The starting design was an 85-residue helical minibinder modelled against serine acetyltransferase from Flavobacteriaceae, where it lay along the target's N-terminal helix. All structures and binding outcomes described here were predicted by computation, and none was measured in an experiment.

Target sequence: MKKLKFYLKHYLMNSHLKRFEKIVLANHPEVVEDVQITYGLRGCDERKTNFSERFKHLMKYYPEFVYVFQWRTGLLKSSRLKSLFKYTDYQCKIFKSTKIEGGMACYHPYASVINAKNIGRNFEFRNSITIGNKSNDNRLIPTIGDNVKIGANACIIGDIKIGNNVIIGAGSIVVRDVPNNVVVAGNPARVIKALE

Starting binder sequence: GKRTPAERQQLQADNDRYNDEFIRLNGLSEEEFDDFAYDFLVQAQKDPEDDDTIDISGLSERQQRIFVGLVQYLRENGHLEKIMQ

Modelled complex:
């Protein structure tokens, strides 16, 4: 009987995933990039080149990907669907007004708050980060480039520009523009290493 | 189990085929079969330590017939034994 429980659970998951895949391919090109990036980052079997197999695998086994999927698509519309895919919001708030390009990945994103004008491709973040306004003025929020990785407990505040290929060290307080191809750390954050 | 990744893929494809056939042959809508599956999973959660038996008496009489019919269909097609390995 345990095997029949597993059988019907996977029937439901696969039924919904077929529908979700069609919607993703038609309307959510960013999710296609999210799948590709996360599948590689998690060390999954790269010999599975089929998008459908990668997408289903991540939805079944990677809760942080399920969180990203839900933020982008809103397709887990019922308590049944959220329970089936073990959705959790991590108490993480990404403002719907924040435009985030494809390739987003997160790790244990508990208690993060993300409010930016734009965030580029291959954005990666961890728990307890704050990206937000200065002086309660929502016009004064960051713009973030491509390939930016943000360590746990970092803060990025105000109408500042974060460049491309930037690593923001854990616990950093970023209140000034950051050039391309650097690591920044500290409070206030400063460039500590070049990445080229 | 000791199924290979390829064997798991084939088993999943077979599961999907048998479920689709069962739904069609019995005049069910996908919605009705999905509701049955969800309600079955709720009943199955009531005793997670006893995996040998599942009390389906909490299902409607129609849903109980769907369950019995599905098990019989899978058995008649020689697929139930593969699932239960």
């Amino acid at each position: 009987m345990k095997k029949l429980k597993f059988y019907l659970k996977h029937y439901l998951m696969n039924s919904h995933l077929k529908r979700f895949e069609k919607i993703v391919l038609a309307n959510h090109p960013e999710v296609v990039e999210d799948v590709q990036i996360t599948y590689g980052l998690r060390g999954c079997d790269e010999r599975k080149t089929n998008f459908s197999e990668r997408f289903k695998h991540l939805m079944k086994y990677y809760p942080e990907f399920v969180y990203v999927f839900q933020w982008r698509t809103g397709l887990l519309k019922s308590s049944r669907l959220k329970s089936l895919f073990k959705y959790t919001d991590y108490q993480c708030k990404i403002f719907k007004s924040t435009k985030i390009e494809g390739g987003m990945a997160c790790y244990h994103p508990y208690a993060s708050v993300i409010n930016a004008k734009n965030i580029g491709r291959n954005f990666e973040f961890r728990n307890s980060i704050t990206i937000g306004n200065k002086s309660n003025d929502n016009r004064l929020i960051p713009t973030i480039g491509d390939n930016v990785k943000i360590g746990a407990n970092a803060c990025i505040i105000g109408d500042i520009k974060i460049g491309n290929n930037v690593i923001i060290g854990a616990g950093s307080i970023v209140v000034r523009d950051v050039p391309n191809n650097v690591v920044v750390a500290g409070n206030p954050a400063r460039v500590i290493k070049a990445l080229e | 189990g000791k199924r290979t990744p390829a064997e798991r893929q084939q088993l999943q494809a077979d599961n999907d085929r048998y479920n689709d056939e069962f739904i069609r042959l019995n005049g069910l809508s996908e919605e009705e079969f999905d509701d049955f599956a969800y309600d079955f999973l709720v009943q199955a959660q009531k005793d997670p330590e006893d995996d040998d038996t599942i009390d389906i008496s909490g299902l409607s009489e129609r849903q109980q017939r769907i369950f019995v019919g599905l098990v019989q269909y899978l058995r008649e097609n020689g697929h139930l034994e593969k699932i239960m390995q």

The binder's second helix supplied much of the interface. Its F33, F36, A37, Y38 and F40 covered the target's L8 and L12, its L41 lay against K5 and K9, and its D35 and D39 formed salt bridges with R80. The first helix met the target's Y7 and Y11, while a loop and the last two helices gathered around the target's N-terminal end. Each step below was made on the template, meaning the best design up to that point.

Step 1 combined Y38E in the second helix with A44E in the following loop, and the result was expected to be a far weaker binder. In the template, Y38 had rested on the target's L12, R80 and L84 and hydrogen-bonded to H16, while A44 touched K5. The variant could not be placed reliably. Putting a charge on a leucine patch was a plausible cause, though the two substitutions were not separated.

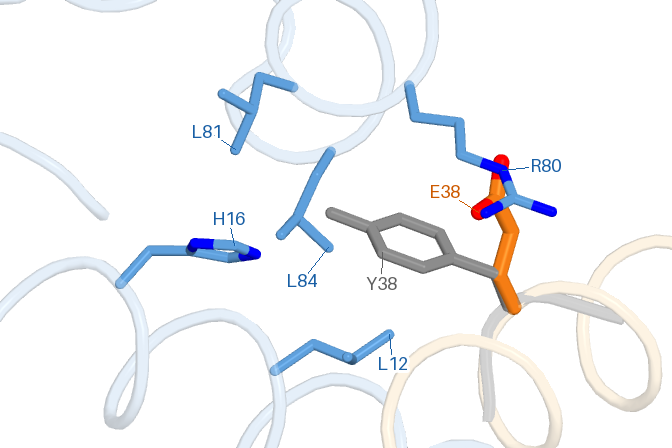
Y38E laid onto the template's pose, with the old side chain in gray, the new one in orange, and target L12, H16, R80, L81 and L84 in blue. Each close-up shows one of several predicted models, with close polar atoms joined by dashes; the text counts only contacts that most of the models share.

Step 2 made Q9A and Y18F in the first helix and D35G in the second, giving what was expected to be a much weaker binder. Q9A removed a marginal contact with target E53, and position 18 only grazed target Y7 with either ring. D35G removed a salt bridge to target R80, and glycine may also have loosened the main binding helix.

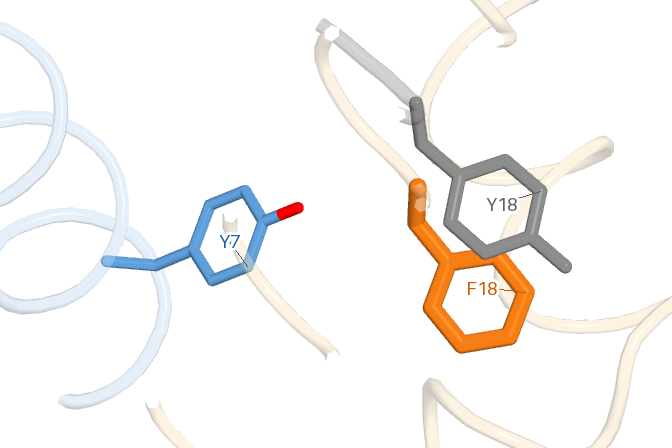
Y18F beside target Y7.

Step 3 paired Y18F with V71I in the third helix, and expected binding was about the same. The larger isoleucine settled against target L4, which valine had hardly reached, and binder D16 gained a hydrogen bond to target N14. Neither substitution was kept, but the result suggested that Y18F had not been the main problem in step 2.

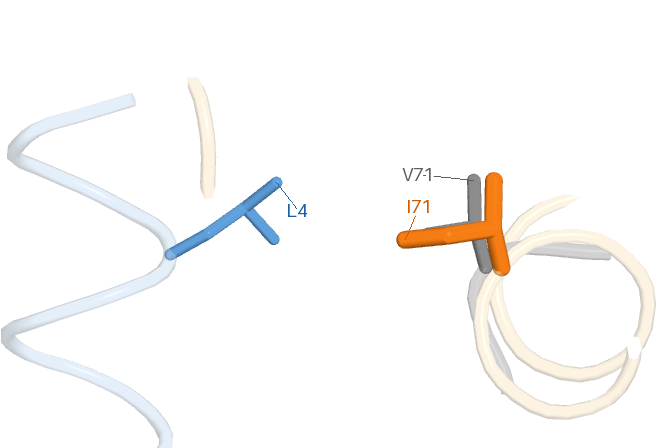
V71I beside target L4.

Step 4, I23Y in the first helix, was expected to yield a far weaker binder. Isoleucine had sat against target Y11, whereas the tyrosine variant had no dependable pose. The space beside Y11 may have been too tight for a second ring.

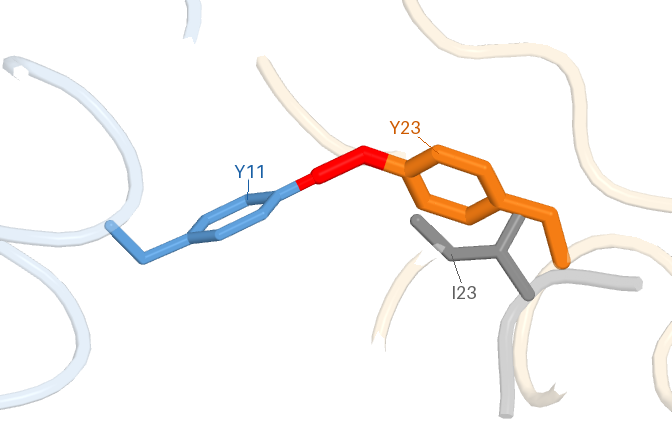
I23Y beside target Y11.

With M84E in the fourth helix, the step 5 variant was expected to be a weaker binder. Methionine had lain along target K3, but glutamate made only a backbone hydrogen bond there, with no salt bridge despite the opposite charges. Binder I23 also lost contact with target Y11, so reduced nonpolar packing was a possible explanation.

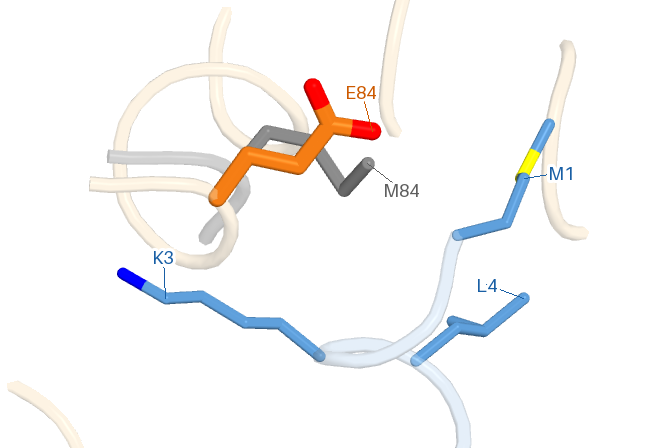
M84E with target M1, K3 and L4.

Step 6 placed N15V and N19W in the first helix, and this too was expected to be a weaker binder. V15 stayed on target Y7. W19 gave up the asparagine's hydrogen bond to Y7 and spread across L4, Y7, L8 and Y11. Meanwhile, binder F36 left L8, F67 left L4, and D34 lost its hydrogen bond to Y11. The bulky indole may have made its contacts at its neighbours' expense.

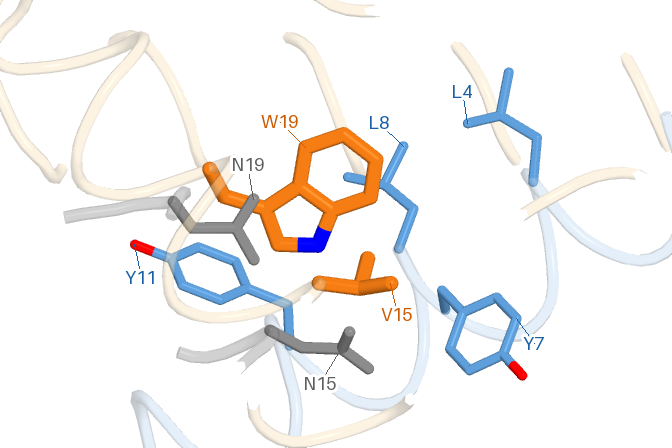
N19W and N15V with target L4, Y7, L8 and Y11.

Step 7 made N19V alone, which was expected to give a stronger binder and became the template. Where asparagine had touched both target tyrosines, valine touched only Y11. Binder L11 and Q12 now met Y7, with Q12 hydrogen-bonding to its backbone, although F36 and A37 came off target L8 and D34 lost its bond to Y11. A compact nonpolar side chain probably let the first helix seat more favorably than either asparagine or tryptophan had.

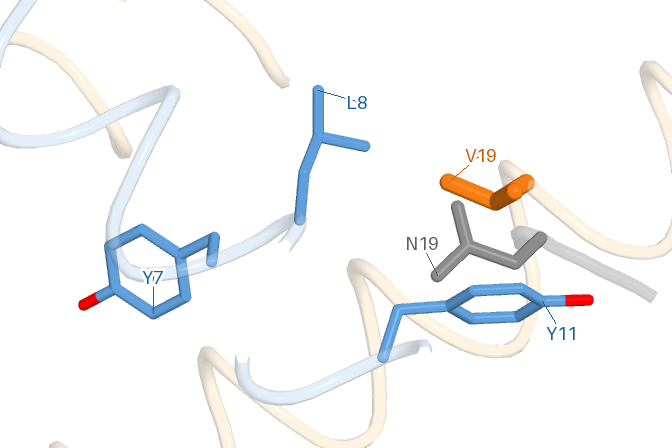
N19V with target Y7, L8 and Y11.

Step 8 brought N15M in the first helix together with A37V and V42E in the second. The variant was expected to be a stronger binder, and all three were carried forward. M15 remained on target Y7 without the asparagine's hydrogen bond to that residue's backbone. V37 reached both L8 and L12, where alanine had touched only L12. E42 formed a salt bridge with target R80 from a previously idle position, as binder D35 lost its own, and binder F67 picked up target M1. Fuller packing and the new charge pair could each have contributed.

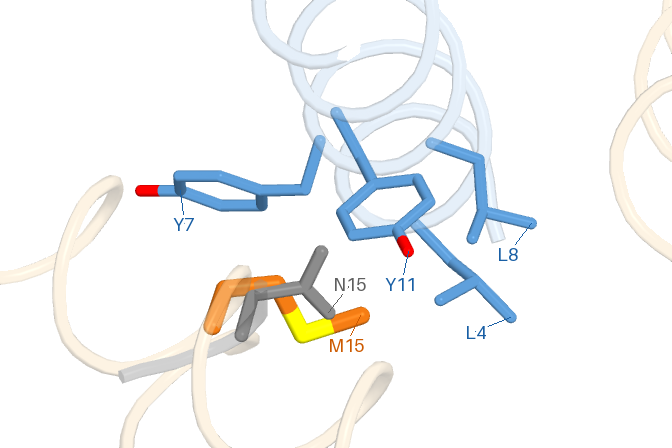
N15M with target L4, Y7, L8 and Y11.

In step 9, F33L in the second helix and L70F in the third produced what was expected to be a weaker binder. Both positions kept their target partners, Y11 and L8 respectively. Binder E30 and D34 gained salt bridges to target R19 and M15 reached L8, but I23 came away from Y11 and I83 from K3. These mixed changes did not clearly explain the decline.

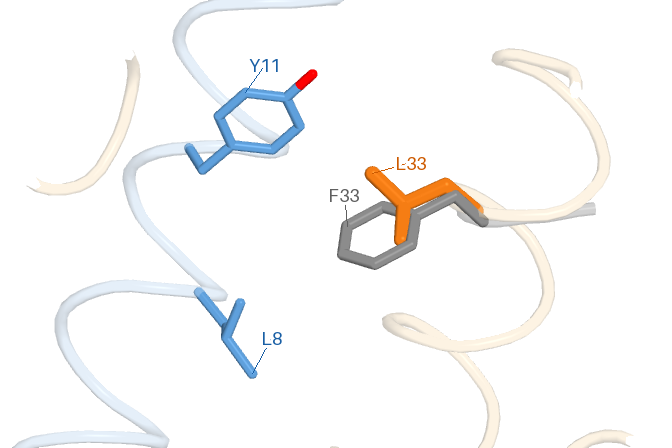
F33L with target L8 and Y11.

Step 10, I83Y in the fourth helix, left expected binding essentially unchanged and was not adopted. Isoleucine had touched target K3 and Y7, while tyrosine touched only Y7, suggesting some tolerance at this edge of the interface.

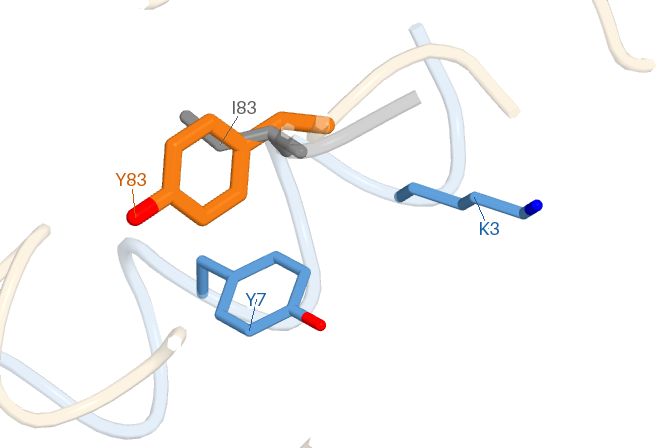
I83Y with target K3 and Y7.

Step 11 made Y38F, and the variant was expected to be neither a stronger nor a weaker binder. Phenylalanine preserved the packing against target L12, R80 and L84 but lost the hydrogen bond to H16, which binder D34 took up. The hydroxyl therefore seemed dispensable, although the template retained tyrosine.

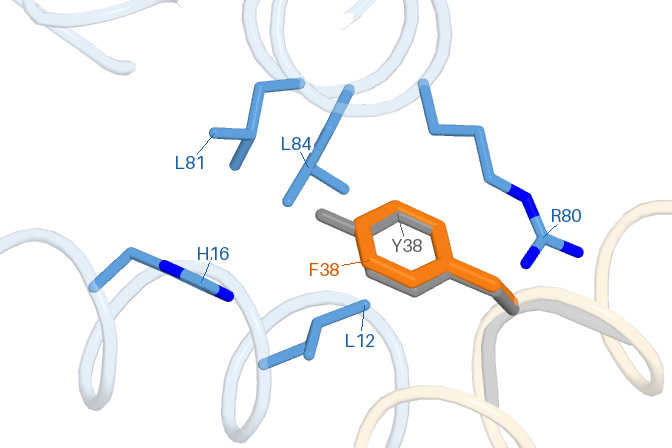
Y38F with target L12, H16, R80, L81 and L84.

Step 12 put Y38D at the same position and was expected to give a far weaker binder. Aspartate formed a salt bridge with target R80 but no longer reached L12, L84 or H16. Read alongside Y38F and the variant containing Y38E, this implied that the ring's coverage of the leucines mattered more than an added charge pair.

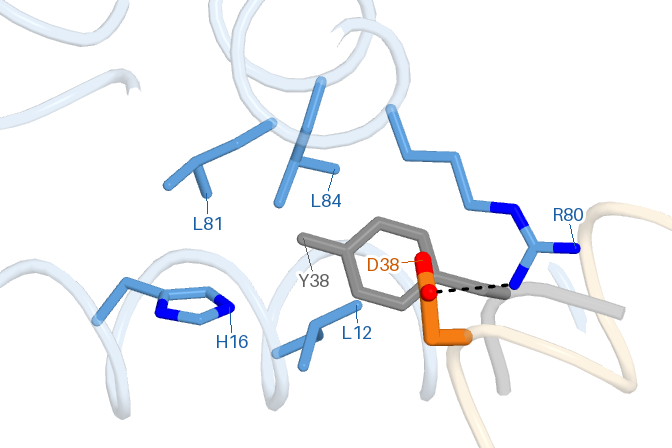
Y38D with target L12, H16, R80, L81 and L84.

Step 13 introduced D34Y and D39S in the second helix, and the result, expected to be a stronger binder, became the template. D34 had touched only target L12, whereas tyrosine extended over L12, S15 and H16. S39 replaced a salt bridge to target R80 with a hydrogen bond, and binder D35 regained its bridge there. At target K5, a backbone hydrogen bond from binder Q43 appeared as A44 lost contact. The gain may have come from broader aromatic coverage, less crowding of negative charges, or both.

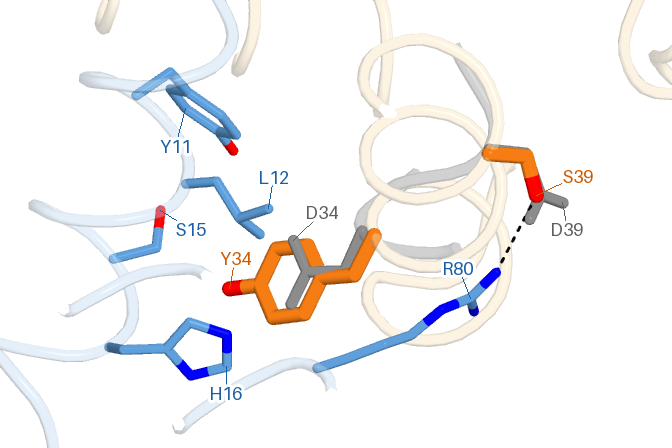
D34Y and D39S with target Y11, L12, S15, H16 and R80.

Step 14 joined D20Y in the first helix with D51G in the loop, for a binder expected to be about as strong as the template. Position 20 lost its packing and hydrogen bond with target Y11. G51 no longer packed against K2, and its main-chain hydrogen bond moved from target M1 to K2. New contacts from binder R3 and R8 to target Y7 and F6 may have offset these losses and others at binder Q12 and D16. Neither substitution was kept.

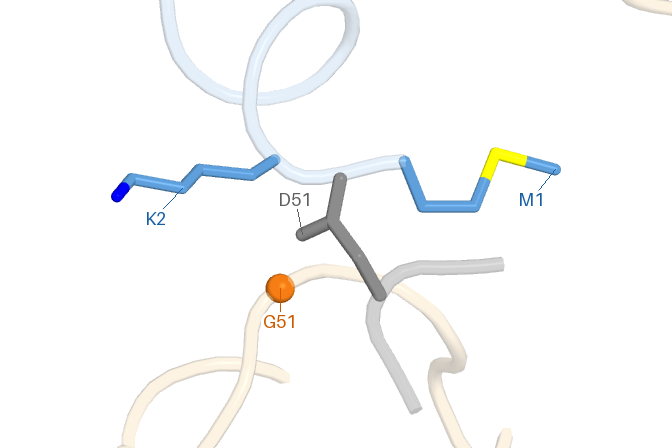
D51G with target M1 and K2.

Step 15, L41K in the second helix, was expected to make a much weaker binder. Leucine had lain against target K5 and K9, presumably along their hydrocarbon stems, while lysine made only a backbone hydrogen bond to K5. Binder S39 and E42 also lost hold of R80, and Q43 of K5. Repulsion between the new lysine and the target's pair likely displaced this end of the helix.

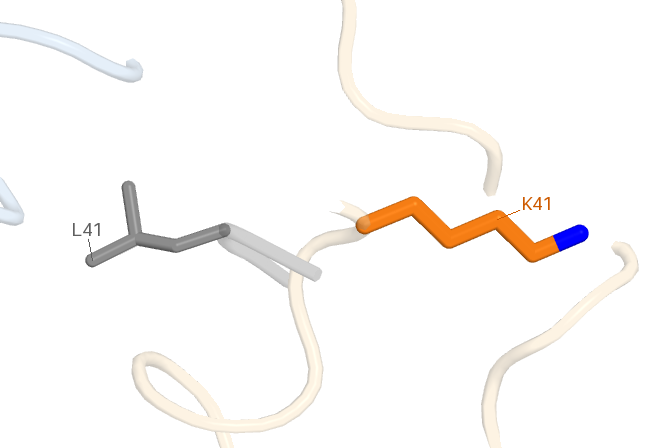
L41K, with the earlier binder laid onto the variant's pose.

The best design overall was the template from step 13, carrying N15M, N19V, D34Y, A37V, D39S and V42E. It was expected to be a far stronger binder than the starting design, and its interface was modelled with confidence.

Final binder sequence: GKRTPAERQQLQADMDRYVDEFIRLNGLSEEEFYDFVYSFLEQAQKDPEDDDTIDISGLSERQQRIFVGLVQYLRENGHLEKIMQ

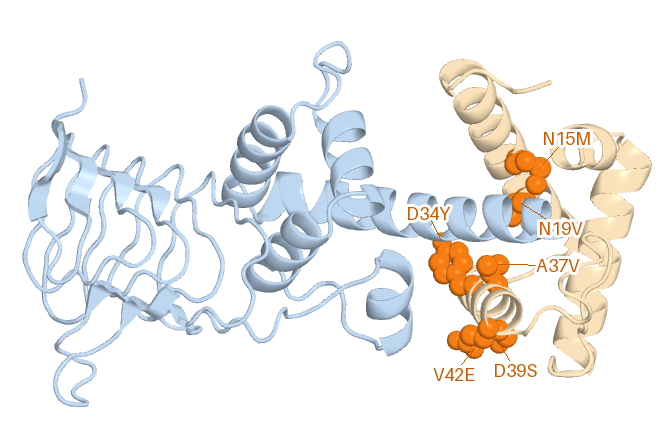
The final complex, with the target in pale blue, the binder in pale orange, and side chains that differ from the start as orange spheres.

The predictions favored a binder that covered the target's Y7, L8, Y11 and L12 with well-fitted nonpolar side chains. The clearest evidence was for an aromatic ring at binder position 38 over target L12 and L84, leucine at 41 against K5 and K9, and compact aliphatic residues at 19 and 23 beside Y11. Methionine at 15, valine at 37 and tyrosine at 34 were also favored, though only as parts of combined substitutions. The same held for S39 and E42, which with D35 formed a polar rim around target R80.

The predictions disfavored charges in place of packing residues at binder positions 38, 41 and 84, even where an opposite charge lay nearby. They also argued against a large ring at 23 and, less directly, against tryptophan at 19, glycine at 35, and leucine at 33 paired with phenylalanine at 70.